# Fitting a helical minibinder to a TonB-dependent receptor

How can a small helical protein grip a surface that mixes greasy side chains, acidic groups and exposed backbone? It must cover the hydrocarbon while supplying partners for the polar atoms it takes away from water. Our site, formed by loops and strands of a TonB-dependent receptor from Lutibacter, poses this problem. All structures and binding outcomes here are computed, not measured.

Target sequence: MRLLVTTFLIFTSTFLYSQSFEVSSFFSDAPKNGKIEGVVLDNEVDNEPLAFATITVKNTDFETNSDLDGSFSFNLKPGNYILEVQFLGYEIIELHNVAVVAGNTLSIKQKLKALTLNTDISQVN

Starting binder, 74 residues: SSSMIEFLENLLKDMLEELGIDVPDDMSEEEIEEIVEKLAKALEERNGFPERIAKKLSKNMVRMMIIRKREENQ

Backbone model:
């Protein structure tokens, strides 16, 4: 009698634990997406944040703009992406091989350079 | 296809036209600063941009216009 009750309790405990594991795995937060977070900085002024920069995920419809603190984010399916970062009057930068991993956050700091005014005549002579 | 860049560029072009400001390619630094200040003030007053951001966008627009005009004259 006691041995059968003990065996039953062990079996039901392991069954419930298994069901909890499956439910936990089913509700496992492994969302299909990963996240990119970043900041756009000014290379010309002591790494000051650039507000209203445009960040585009090439070959997709995803695009966002940096906030007042220069921050931006994307929530994307896992994969390799190319990000294009643009700011009015600045050189365009492409970031290649941006790897998004499910459930992870990739952090990026990107400096942009102002377009050069050809007022500096670099005299070779 | 950047909607923000196109929006800002068009806004700043329209504002320069409304203010009657021309941007020649041979301006002095003082002349550039005067135009940048007028344009930034208008962004602050009409569009509510913070001063720092209005000045940066205005300076960048003027710089870009000068560069483009110099490239066209080449």
């Amino acid at each position: 009698m006691r041995l059968l009750v003990t065996t039953f309790l062990i079996f039901t405990s392991t069954f419930l634990y298994s069901q909890s594991f499956e439910v936990s795995s089913f509700f496992s937060d492994a969302p299909k997406n990963g996240k990119i977070e970043g900041v756009v900085l000014d290379n010309e002024v002591d790494n000051e944040p650039l507000a209203f920069a445009t960040i585009t995920v090439k070959n997709t419809d995803f695009e966002t703009n940096s906030d007042l603190d220069g921050s931006f984010s994307f929530n994307l399916k896992p994969g390799n992406y190319i990000l294009e970062v643009q700011f009015l009057g600045y050189e365009i930068i492409e970031l290649h091989n941006v790897a998004v991993v499910a459930g992870n956050t990739l952090s990026i700091k990107q400096k942009l350079k102002a377009l050069t005014l050809n007022t500096d005549i670099s005299q070779v002579n | 296809s950047s909607s923000m860049i196109e929006f800002l560029e068009n806004l700043l072009k329209d504002m320069l036209e409304e203010l009657g400001i021309d941007v020649p390619d041979d301006m002095s630094e003082e002349e550039i600063e005067e135009i940048v200040e007028k344009l930034a003030k208008a962004l602050e007053e009409r569009n509510g941009f913070p001063e720092r951001i209005a000045k940066k966008l205005s300076k960048n627009m003027v710089r870009m216009m000068i560069i483009r005009k110099r490239e066209e004259n080449q």

Mutations always refer to the binder. Each variant is made from, and compared with, the best design so far, called the parent.

## 1. S2Q+I5M+L57M

Binder S2 hydrogen-bonds to target T54, I5 packs against target Q86 and F87, and L57 also meets F87. S2Q+I5M+L57M makes predicted binding much weaker. No reliable binding arrangement emerges. Flexible methionines may cover F87 poorly, but we cannot separate the mutations' effects.

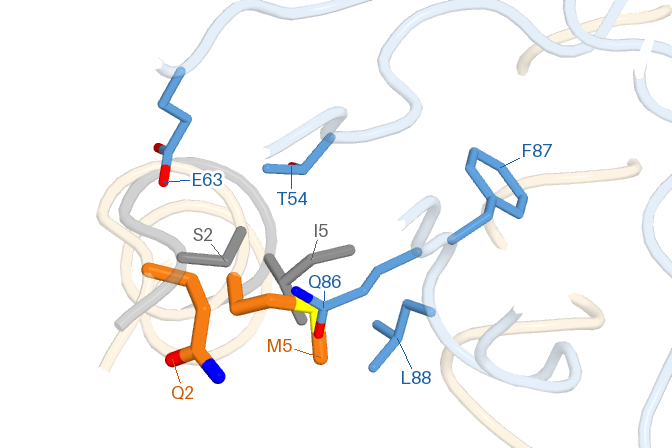
I5M and S2Q near target T54, Q86 and F87, with old side chains gray, new ones orange and target residues blue. The close-ups each come from a single predicted structure, whose polar contacts are dashed; some don't hold up in repeat predictions, and the text doesn't count them.

## 2. L12P

L12, in helix 1, only grazes target L88. The L12P variant's predicted interaction loses much strength against the parent. Proline makes no lasting contact, and the binder's S2 and K56 lose target T54 and F87, respectively. Lacking a backbone NH, proline probably distorts the helix.

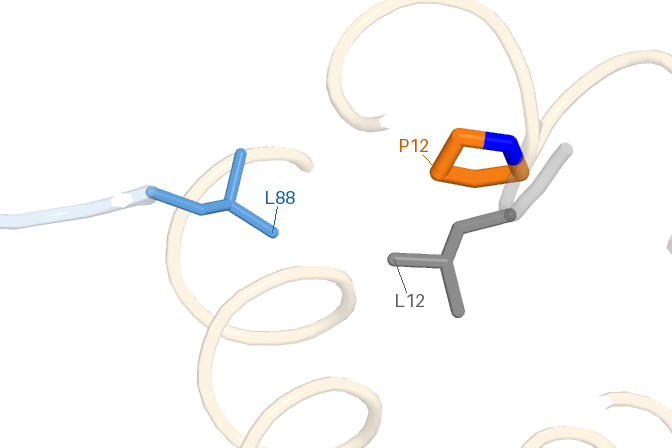
L12P beside target L88.

## 3. N60S

N60, in helix 3, hydrogen-bonds to the backbone of target L88 and packs against L88 and Y90. The binder bearing N60S is predicted to engage the target more tightly than the parent does. Serine keeps the hydrogen bond and L88 packing, and trades Y90 for F87. A shorter donor may fit this loop better. N60S is carried forward.

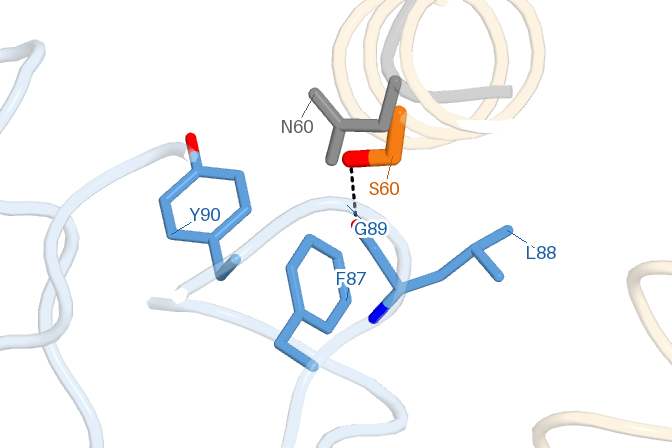
N60S with target F87, L88, G89 and Y90.

## 4. I67L

I67, farther along helix 3, rests on target L115 and L117. The model says I67L leaves the interface essentially intact. Leucine reaches the same partners, suggesting that branching matters little here. The parent stays.

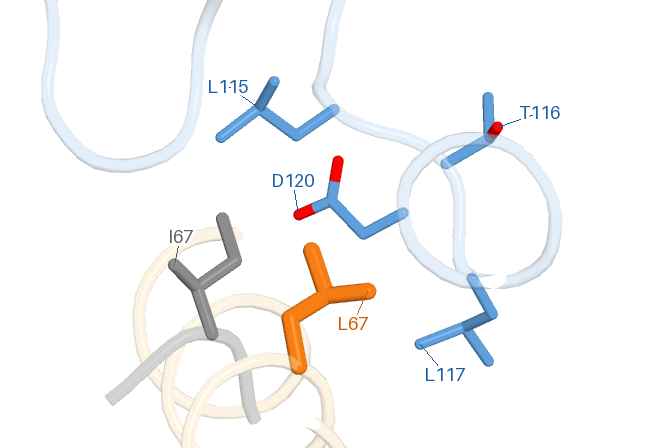
I67L near target L115, T116 and L117.

## 5. R63W

R63, in helix 3, lies against target G89, A114 and L117 and hydrogen-bonds to the L115 backbone. Under R63W, predicted binding is far worse. Tryptophan finds no stable contact. Its rigid ring probably cannot follow the surface as arginine's flexible, polar-tipped chain does.

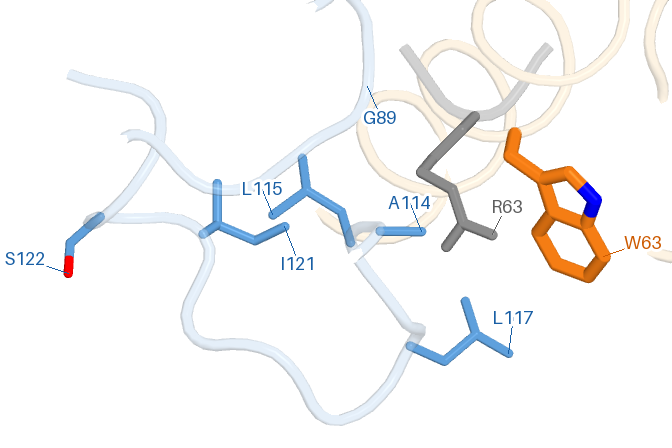
R63W near target G89, A114, L115 and L117.

## 6. I35V

I35, in helix 2, has no persistent target contact. I35V makes predicted binding stronger. Valine also stays off the target, and some contacts elsewhere disappear, including those of binder R63 with target G89 and A114. The contacts do not explain the gain, which might reflect internal packing. I35V joins the parent.

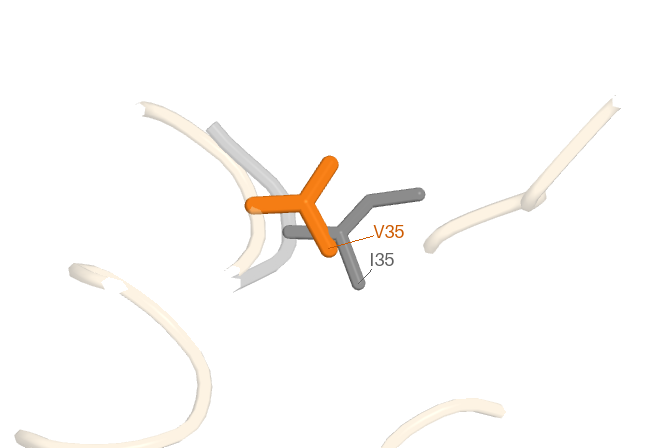
I35V, with no target residue close enough to draw.

## 7. I53V

I53, in helix 3, packs against target A51 and F52. The I53V variant's predicted interaction keeps roughly the parent's strength. Valine retains both partners, so the extra carbon seems dispensable. The parent keeps isoleucine.

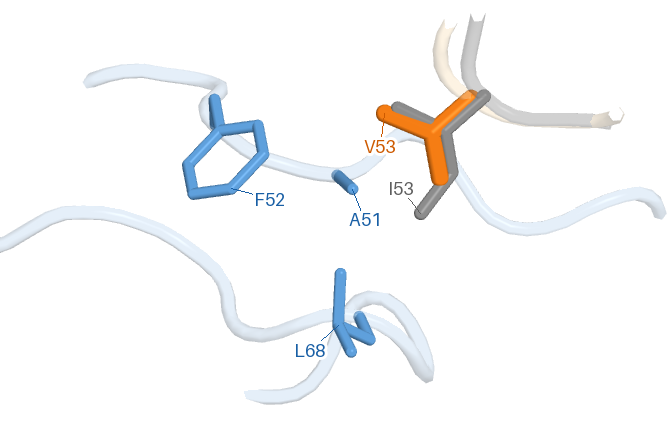
I53V with target A51, F52 and L68.

## 8. K56N

K56, in helix 3, forms salt bridges with target D42 and E48 while packing against L50 and F87. The binder bearing K56N is predicted to hold the target less tightly than the parent does. Asparagine hydrogen-bonds to D42 and touches F87, but loses the salt bridges and L50. Lost charge, shorter reach or both could be responsible.

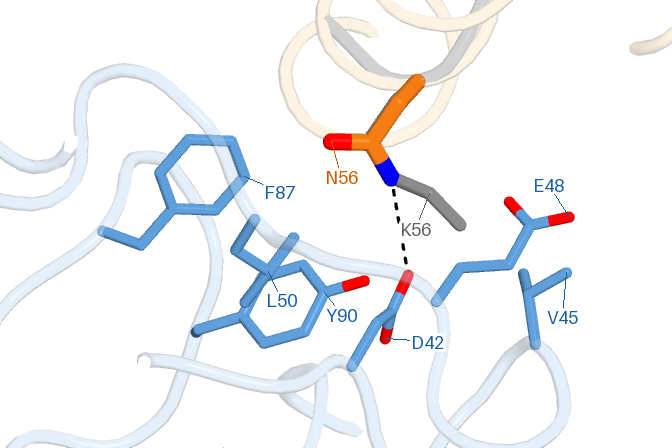
K56N among target D42, E48, L50 and F87.

## 9. S60W

Binder S60 touches target L88 and hydrogen-bonds to its backbone. The model says S60W greatly weakens the interface. The binder has no dependable placement, plausibly because an indole ring cannot fit so close to the target loop.

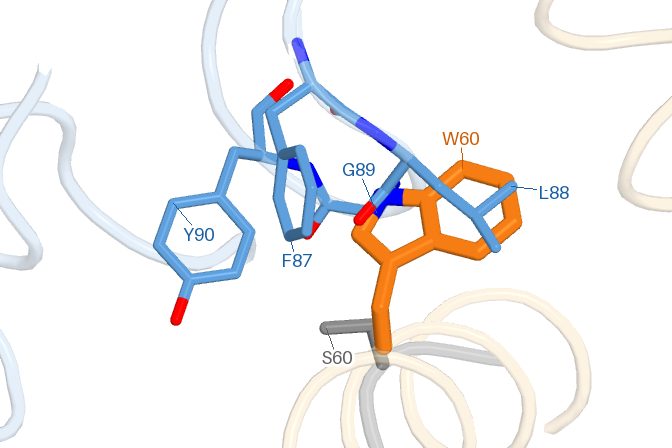
S60W overlaid on the parent's pose, near target F87, L88, G89 and Y90.

## 10. S2Q

S2, in the binder's N-terminal loop, touches and hydrogen-bonds to target T54. Under S2Q, predicted binding is largely unaffected. Glutamine makes no lasting contact, so this hydrogen bond appears expendable. Although the parent has since changed, this points toward I5M, L57M or the combination as the trouble in variant 1. S2 stays.

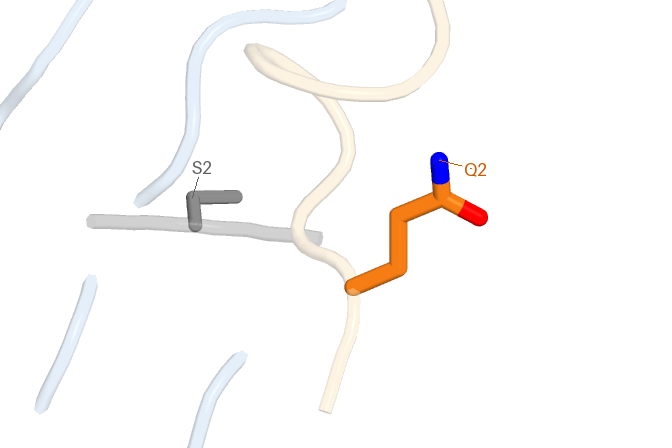
S2Q, with the old binder overlaid on the new pose and no target residue close enough to draw.

## 11. R70H

R70, late in helix 3, leans on target L117. R70H makes predicted binding little different. Histidine also meets L117, so this contact apparently needs no full positive charge. The parent is unchanged.

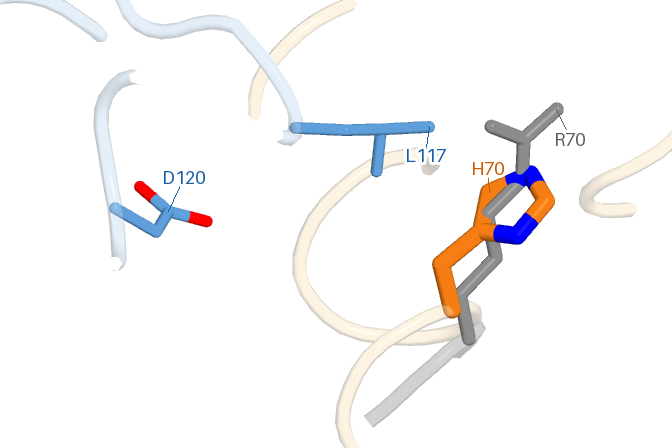
R70H near target L117 and D120.

## 12. I67V

In the current parent, I67 covers target L115, T116 and L117. The I67V variant's computed interaction stays about as strong as the parent's. Valine gives up T116 but keeps both leucines. As with I67L, aliphatic contact with those leucines seems sufficient. I67 remains.

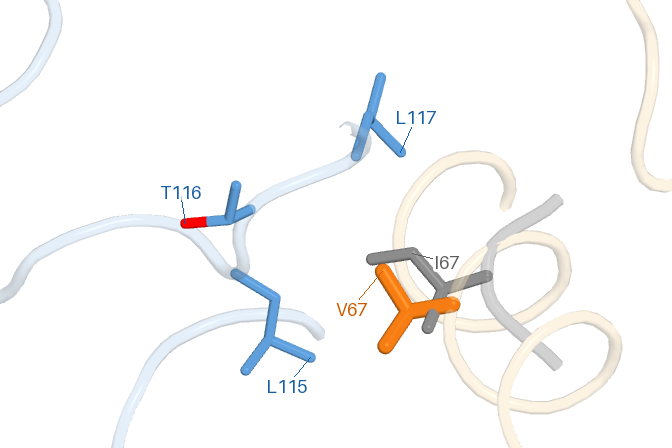
I67V with target L115, T116 and L117.

## 13. Q74E

Q74, the binder's C-terminal residue, touches target Q123. The binder bearing Q74E is predicted to engage the target about as tightly as the parent does. Glutamate loses that contact, which therefore probably contributes little. The mutation is not kept.

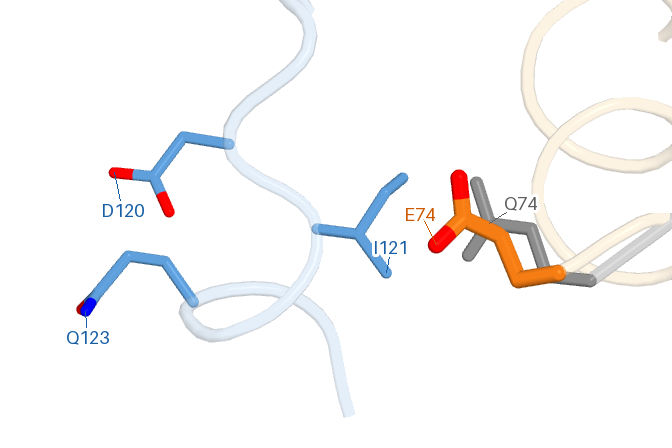
Q74E near target D120, I121 and Q123.

## 14. K56L

Binder K56 pairs with target D42 and E48 and lies across L50 and F87. The model says K56L weakens the interface. Leucine preserves that packing but cannot form salt bridges. Both K56L and K56N remove the positive charge, making it the likeliest common cause of their losses.

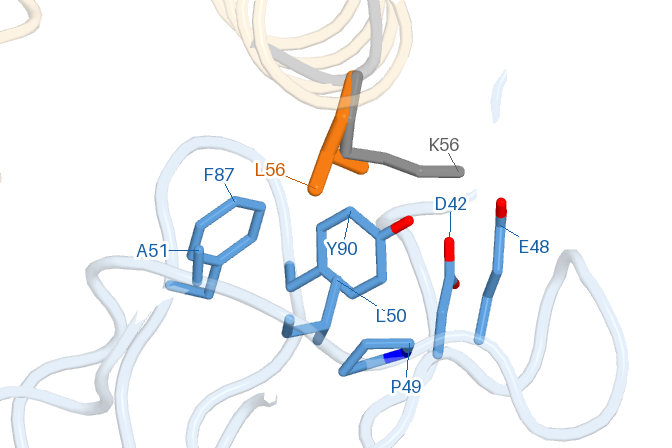
K56L among target D42, E48, L50 and F87.

## 15. V62T+M65Q+E71I

V62, M65 and E71 lie in helix 3 without stable target contacts. Under V62T+M65Q+E71I, predicted binding is much worse. The model cannot place the binder with confidence, and the old contacts offer no explanation. Making positions 62 and 65 polar might disturb the fold, but no single mutation can be blamed.

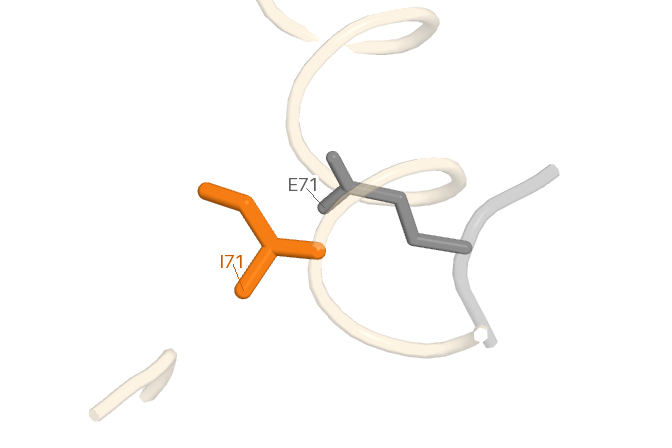
E71I overlaid on the parent's pose, with no target residue close enough to draw.

## 16. S60L+M61Y+Q74N

Binder S60 hydrogen-bonds to the target L88 backbone, neighboring M61 packs against L88, and Q74 touches target Q123. S60L+M61Y+Q74N makes predicted binding weaker. Leucine meets target F87 and Y90 but loses the hydrogen bond, while Y61 and N74 make no lasting contact. Losing these holds on L88 is a plausible cause, though the mutations are not separated.

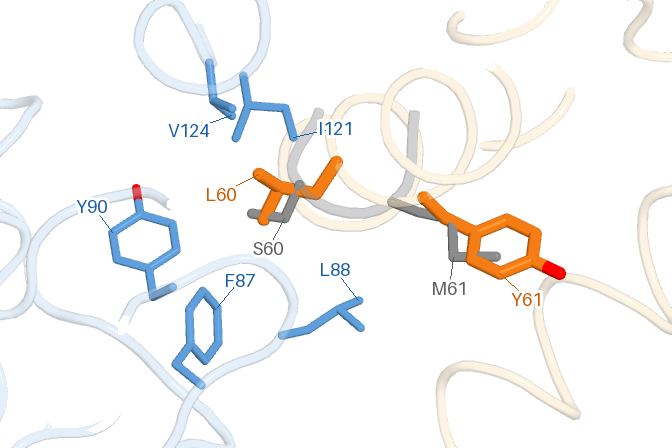
S60L and M61Y near target F87, L88 and Y90.

## 17. S1Q+L57V+Q74Y

N-terminal S1 brushes target Q86, L57 in helix 3 packs against target F87, and Q74 meets target Q123. The S1Q+L57V+Q74Y variant's predicted interaction loses strength against the parent. Neither new terminal residue holds a contact, and V57 leaves F87, only skimming target F52. Valine's shorter reach may be the cause, but L57V is not tested alone.

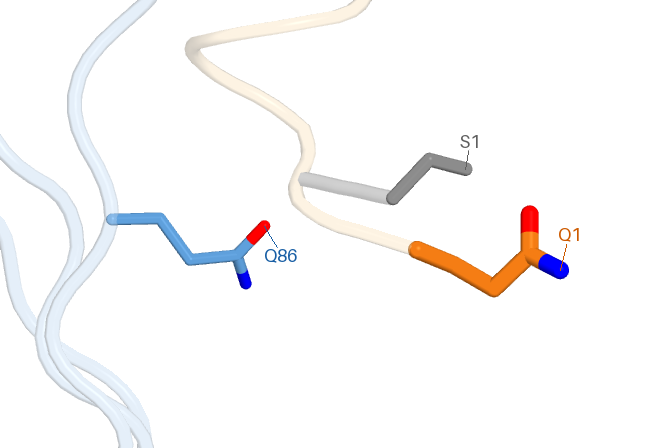
S1Q near target Q86.

## 18. S3P+K59R+M64L

S3 in helix 1 and K59 in helix 3 make no persistent target contact, while M64 packs against target L88 and G89. The binder bearing S3P+K59R+M64L is predicted to engage the target more tightly than the parent does. P3 grazes target E63, R59 stays clear, and L64 lightly touches target L88, G89 and L115. Elsewhere, binder E9 gains target L88, and binder I53 gains target L68. Proline may suit the start of a helix, unlike position 12, but credit belongs to the set, which is kept.

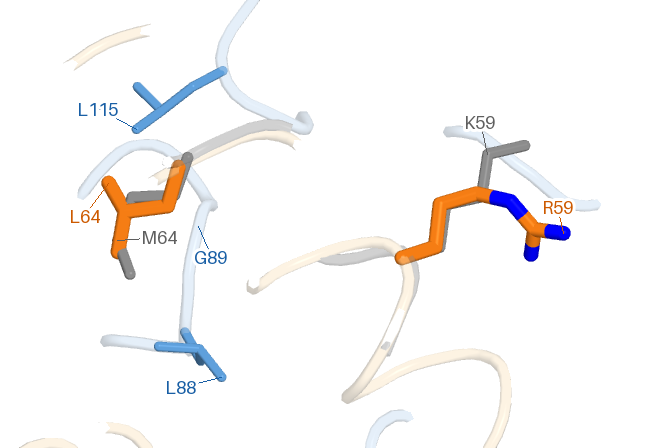
M64L and K59R near target L88, G89 and L115.

## What this target wants

The best design carries S3P+I35V+K59R+N60S+M64L. It is predicted to bind far better than the start, with a confidently modelled interface.

Final sequence: SSPMIEFLENLLKDMLEELGIDVPDDMSEEEIEEVVEKLAKALEERNGFPERIAKKLSRSMVRLMIIRKREENQ

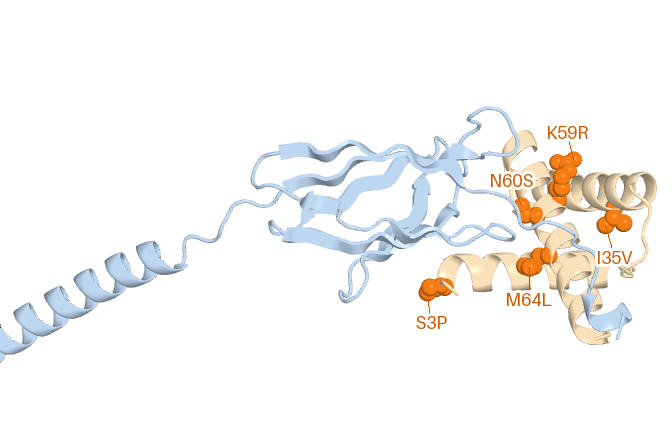
The final complex, with the target pale blue, the binder pale orange and side chains that differ from the start as orange spheres.

The predictions favor a long, positive side chain at binder position 56, facing target D42 and E48, and a small hydrogen-bond donor at 60, facing the target L88 backbone. They also favor arginine over tryptophan at 63.

Hydrophobic packing surrounds these positions. Binder M4, F49 and I53 cover target F52, I5 and L57 cover F87, M61 meets L88, and I67 meets L115 and L117. Modest aliphatic changes are tolerated at 53 and 67, whereas the case for keeping I5, L57 and M61 rests on combined mutations. Positions 2, 70 and 74 look permissive.

The predictions argue against neutralizing 56, adding bulk at 60 or placing proline within helix 1 at 12. Positions without target contacts also deserve care, since changing them can move predicted binding in either direction.